# A helical minibinder against a Clostridiales acyltransferase

The starting design is an 89-residue helical minibinder that lays its second helix along a largely hydrophobic face of its target, the phospholipid/glycerol acyltransferase domain-containing protein from a Clostridiales bacterium. Nothing here rests on binding measurements: structures and outcomes alike are predicted.

Target sequence: MKKQYNMNKFYRFWFRIVPPLTKWLYRLDAEGVDKQPKIGPFVVCANHLSNLDPILVGCNLYTQLIFMAKKELMKVPVIGWFCRRFEVIPVNRGSGEITSIYASLHALKEGKVIALFPQGTRCPGRDPNDTKLYNGVGMMIYRANVPVLPVSIYVKNYTVKLFRKTYVTYGDLIYPEELGFTNGCSEEYANASRLIFDKILELDQLGRARAERNKP

Starting binder: DEEEEEDEEFMAFQFKPKSPESLVAKVFYLHILIEYLDELEDAESEDDKKKAKQAFLDRLEGLLKKVKALGLDPKDIEEAAKRVLKKLQ

Early in helix 2, binder Leu23, Val24, Val27 and Phe28 cover a patch around target Trp14, Leu21 and Leu25. Midway, binder Leu30 meets target Val78 and Phe82, while binder His31 hydrogen-bonds to target Thr22. At the far end, binder Asp38, Glu41 and Asp42 form salt bridges with target Arg122. Binder helices 1 and 4 lean against the target near Pro77, with helix 1 also reaching its Trp81.

## Trial 1: Glu41 to Gln, Asp42 to Leu

Changing Glu41 to Gln and Asp42 to Leu is computed to be strongly unfavorable relative to the starting design. Binder Gln41 still hydrogen-bonds to target Asn51 and Arg122, and binder Leu42 finds target Pro124, but neither can form a salt bridge. Removing both charges beside the arginine may be the cost.

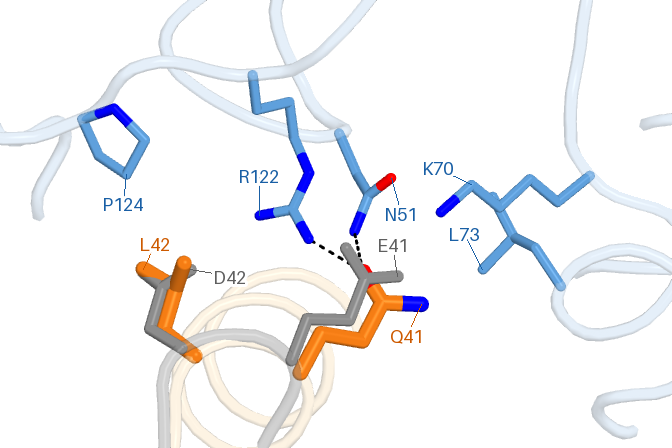
Glu41 to Gln and Asp42 to Leu, with old side chains gray, new ones orange, and target residues including Asn51, Arg122 and Pro124 blue. In every panel, a dashed line is a polar contact in that particular model; the description keeps to bonds found in a majority of the models.

## Trial 2: Leu30 to Arg, Glu35 to Ile

Leu30 to Arg with Glu35 to Ile is predicted to be very harmful. The binder can no longer be placed reliably, so only the old contacts offer clues. Arginine would bring charge against target Val78 and Phe82, and isoleucine cannot reproduce the glutamate's hydrogen bond to the backbone of target Leu162.

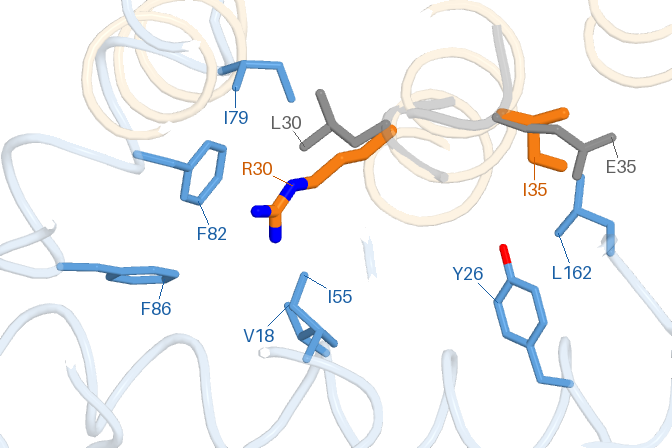
Leu30 to Arg and Glu35 to Ile, laid onto the earlier pose near target Ile79, Phe82 and Leu162.

## Trial 3: Glu6 to Asp, Ile32 to Leu, Ile34 to Lys

Together, Glu6 to Asp, Ile32 to Leu and Ile34 to Lys are computed to be highly unfavorable, and the binding mode becomes uncertain. The first two edits are conservative, so suspicion falls on the lysine, which puts a charge where isoleucine lay against target Asn51 and Leu52.

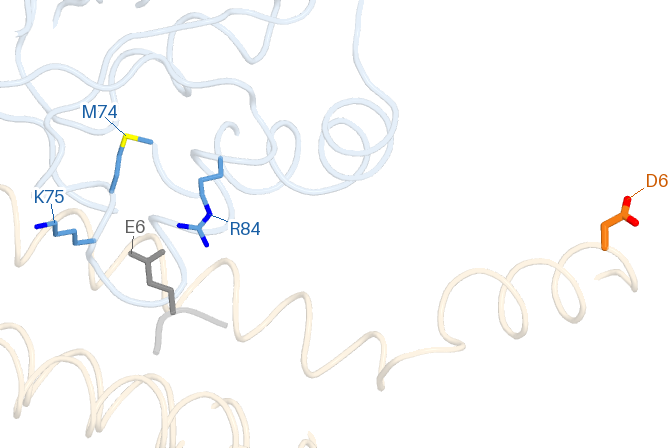
Glu6 to Asp, superimposed on the earlier pose, with target Met74, Lys75 and Arg84.

## Trial 4: Leu30 to Lys, Leu37 to His

The prediction for Leu30 to Lys plus Leu37 to His is severely unfavorable, and no convincing complex emerges. The leucines covered target Val76, Val78 and Phe82, a greasy surface that probably cannot repay polar side chains for the water they lose.

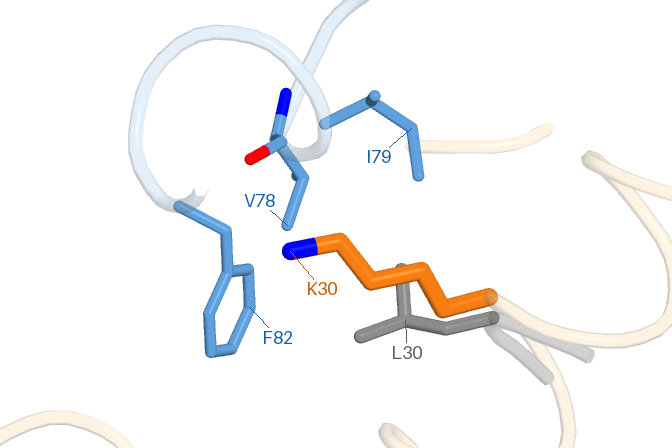
Leu30 to Lys, placed on the earlier pose beside target Val78, Ile79 and Phe82.

## Trial 5: Val24 to Met, Leu30 to Val, Glu41 to Lys

Val24 to Met, Leu30 to Val and Glu41 to Lys are predicted to be very harmful as a set. All three new side chains only graze the target. Binder Lys41 trades salt bridges with target Lys70 and Arg122 for likely repulsion, which could loosen the whole helix.

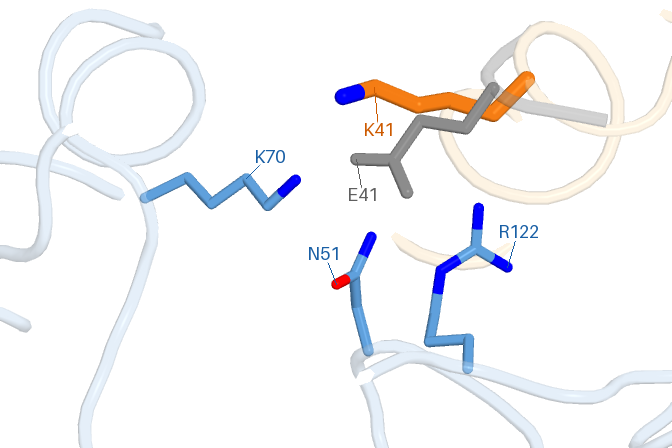
Glu41 to Lys, with target Asn51, Lys70 and Arg122.

## Trial 6: Leu30 to Tyr, Glu41 to Asp, Arg59 to Phe

Combining Leu30 to Tyr, Glu41 to Asp and Arg59 to Phe is computed to be strongly unfavorable and leaves no dependable structure to inspect. Tyrosine might crowd target Val78 and Phe82, and aspartate might fall short of the glutamate's partners. Binder Arg59, on helix 3, only skimmed target Leu162.

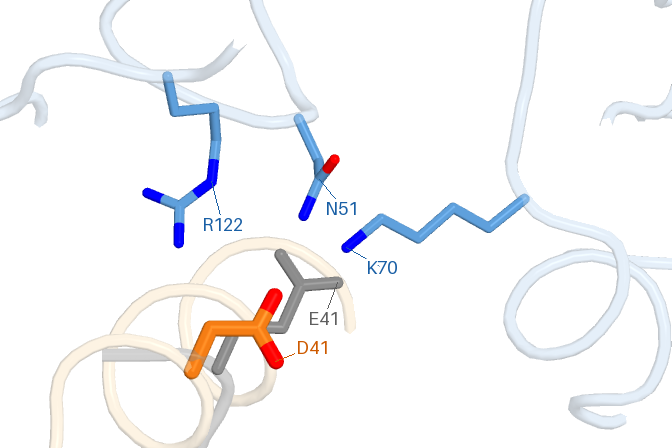
Glu41 to Asp, shown with target Asn51, Lys70 and Arg122.

## Trial 7: Phe10 to Ile, Asp38 to Ser

A large unfavorable effect is computed for Phe10 to Ile with Asp38 to Ser. Binder position 10 loses its hold on target Trp81. Serine still hydrogen-bonds to target Asn51 but gives up the aspartate's links to target Ser50 and Arg122. Either loss could account for the result.

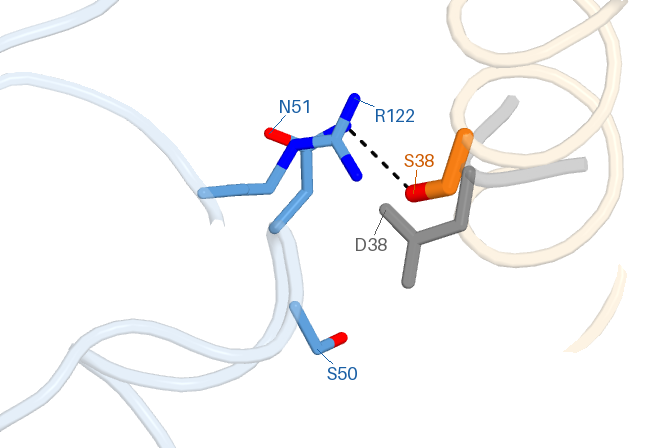
Asp38 to Ser beside target Ser50, Asn51 and Arg122.

## Trial 8: Glu9 to Asp, Phe28 to Leu, His31 to Tyr

Glu9 to Asp, Phe28 to Leu and His31 to Tyr are predicted to be harmless but no real help, so the starting design remains the running best. Binder Tyr31 keeps the hydrogen bond to target Thr22 and also bonds to the backbone of target Val18. Meanwhile, the smaller binder Asp9 and Leu28 let go of target Pro77 and Phe163, respectively. Gains and losses may cancel.

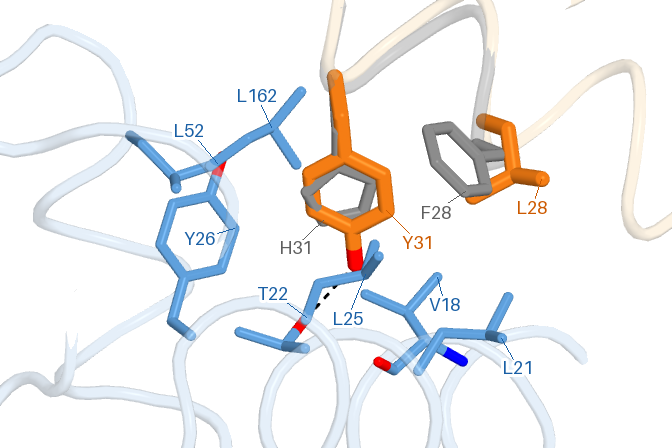
His31 to Tyr and Phe28 to Leu among target Val18, Thr22, Leu25 and Tyr26.

## Trial 9: Phe10 to Trp, Gln14 to Phe

Phe10 to Trp with Gln14 to Phe is computed to be favorable, and both edits enter the running best. On helix 1, binder Trp10 now spans target Pro77, Val78 and Trp81. Binder Gln14 had no stable partner, whereas the phenylalanine nestles among target Trp14, Val78, Trp81 and Phe82. Burying more of this aromatic patch plausibly explains the gain, though the two edits cannot be credited separately.

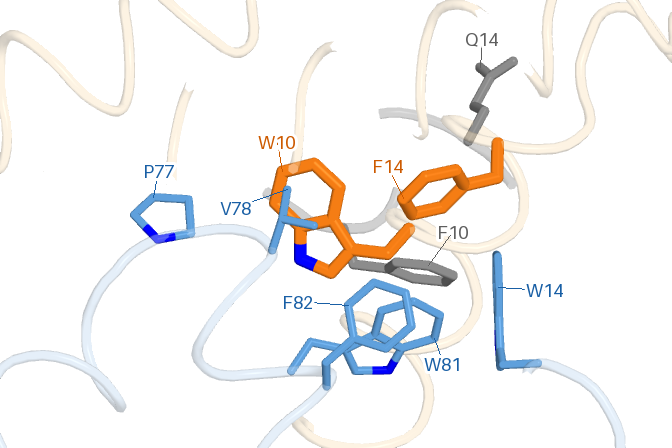
Phe10 to Trp and Gln14 to Phe, with the old binder laid onto the new pose, near target Trp14, Val78, Trp81 and Phe82.

## Trial 10: Phe14 to Leu, Leu33 to Phe

Against this new running best, Phe14 to Leu with Leu33 to Phe is predicted to be very harmful. Binder Leu14 retains only target Phe82, and binder Glu6 and Asp7 lose target Trp81. Binder Phe33 keeps target Ile79 and adds target Val76, so the visible losses point toward helix 1.

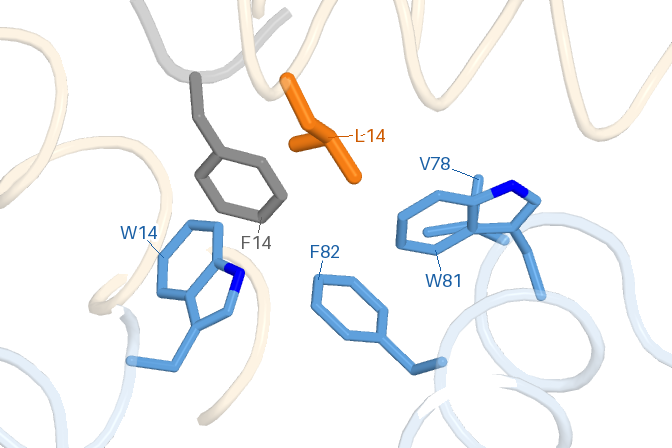
Binder Phe14 to Leu, with target Trp14, Val78, Trp81 and Phe82.

## Trial 11: Asp7 to Asn, Val27 to Ile, Leu33 to Ile

The edits Asp7 to Asn, Val27 to Ile and Leu33 to Ile are computed to be highly unfavorable. In the running best, binder Asp7 hydrogen-bonds to target Trp81 and pairs with target Arg85; asparagine does neither. Binder Ile27 gains target Trp14 and Val18, and binder Ile33 keeps target Ile79, but that apparently cannot offset a less well anchored helix 1.

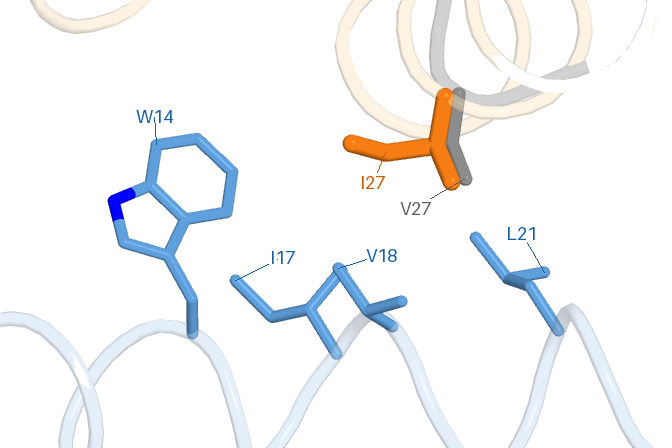
Val27 to Ile facing target Trp14, Ile17, Val18 and Leu21.

## Trial 12: Ile34 to Leu, Glu41 to Phe

Substantial harm is predicted from Ile34 to Leu with Glu41 to Phe. Binder Leu34 holds target Ile79 but loses target Asn51 and Leu52, suggesting that side-chain shape matters here. The phenylalanine replaces a hydrogen bond to target Asn51 and a salt bridge to target Arg122 with glancing contacts.

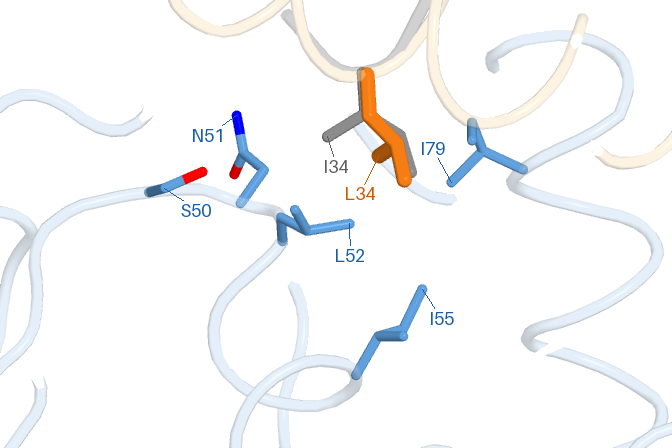
Ile34 to Leu near target Asn51, Leu52 and Ile79.

## Trial 13: Leu30 to Val, His31 to Tyr, Glu41 to Gln

Leu30 to Val, His31 to Tyr and Glu41 to Gln are predicted to be helpful, and all three are carried forward. Binder Tyr31 again hydrogen-bonds to target Thr22 and the Val18 backbone, its ring lying among target Leu25, Tyr26, Leu52 and Leu162. Binder Val30 keeps target Val78 but releases Phe82, while binder Gln41 hydrogen-bonds to target Asn51 and Arg122.

The tyrosine's fuller fit is a tempting explanation, but nothing isolates it. Each edit appeared earlier in a neutral or harmful set, so companion edits or the remodelled helix 1 probably matter.

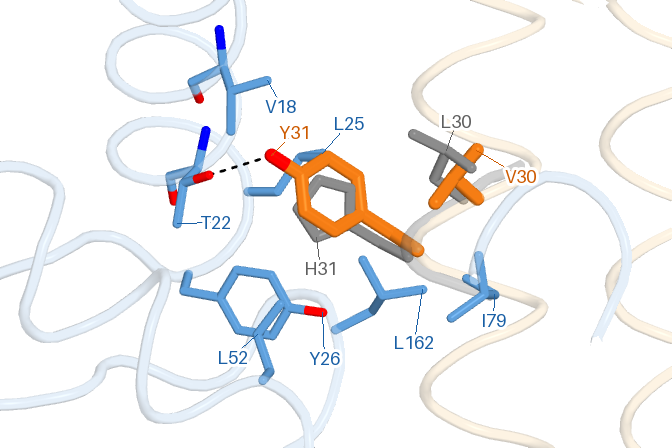
His31 to Tyr and Leu30 to Val, with target Val18, Thr22, Tyr26 and Ile79.

## Trial 14: Phe28 to Ala, Tyr31 to Met, Ile34 to Trp

Changing Phe28 to Ala, Tyr31 to Met and Ile34 to Trp is computed to be unfavorable. Alanine abandons target Leu25, Leu162 and Phe163, and methionine, lacking the tyrosine's hydrogen bonds, touches only target Tyr26. Binder Trp34 preserves the isoleucine's contacts and adds target Ile55, seemingly too little to compensate.

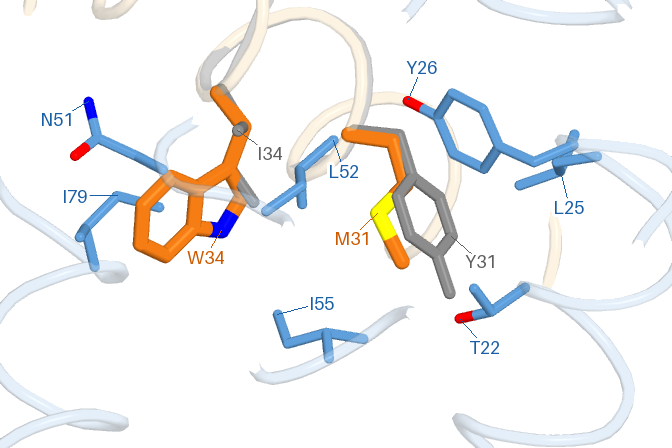
Tyr31 to Met and Ile34 to Trp near target Thr22, Tyr26, Leu52 and Ile55.

## Trial 15: Val24 to Met, Gln41 to Tyr

Val24 to Met with Gln41 to Tyr is predicted to be essentially neutral, and the running best stands. Methionine only brushes target Leu21, and tyrosine sits loosely by target Asn51 and Arg122 without the glutamine's hydrogen bonds. The contacts do not explain why this costs so little.

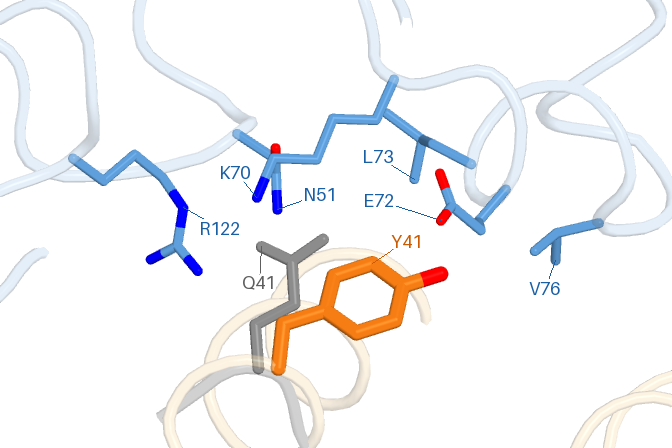
Gln41 to Tyr, with target Asn51, Leu73, Val76 and Arg122.

## The final design

The best design overall comes from trial 13 and is computed to be far more favorable than the start, with a confidently predicted interface. It carries Phe10 to Trp, Gln14 to Phe, Leu30 to Val, His31 to Tyr and Glu41 to Gln.

Final binder: DEEEEEDEEWMAFFFKPKSPESLVAKVFYVYILIEYLDELQDAESEDDKKKAKQAFLDRLEGLLKKVKALGLDPKDIEEAAKRVLKKLQ

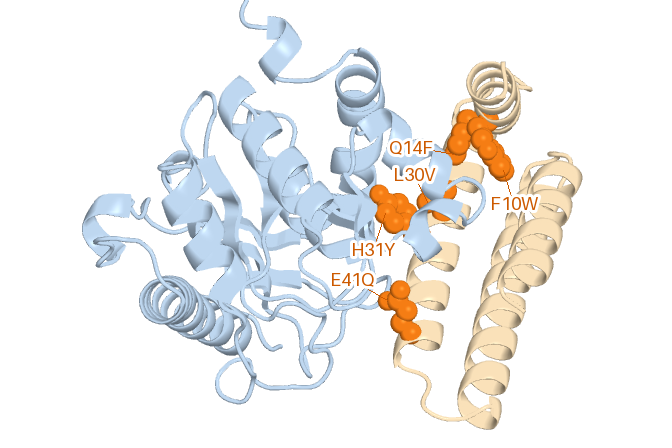
The final complex, with the target pale blue, the binder pale orange and side chains that differ from the start as orange spheres.

## What this target wants

The predictions favor large aromatics at binder positions 10 and 14, covering the target's Val78 and Trp81 patch, with acidic binder residues 6 and 7 facing target Arg84 and Arg85. On helix 2, they favor binder Tyr31 reaching target Thr22 and the Val18 backbone, flanked by hydrophobic binder side chains: Phe28, a modest aliphatic at 30, Ile34 and Leu37. Near target Asn51 and Arg122, the favored binder keeps Asp38 and Asp42, while its position 41 can be neutral.

Because the edits came in groups, the warnings are inferences. The predictions argue against positive charge at binder positions 30, 34 and 41, against shrinking the helix 1 aromatics, against removing the acid at 7 or 38, and against neutralizing 41 and 42 together.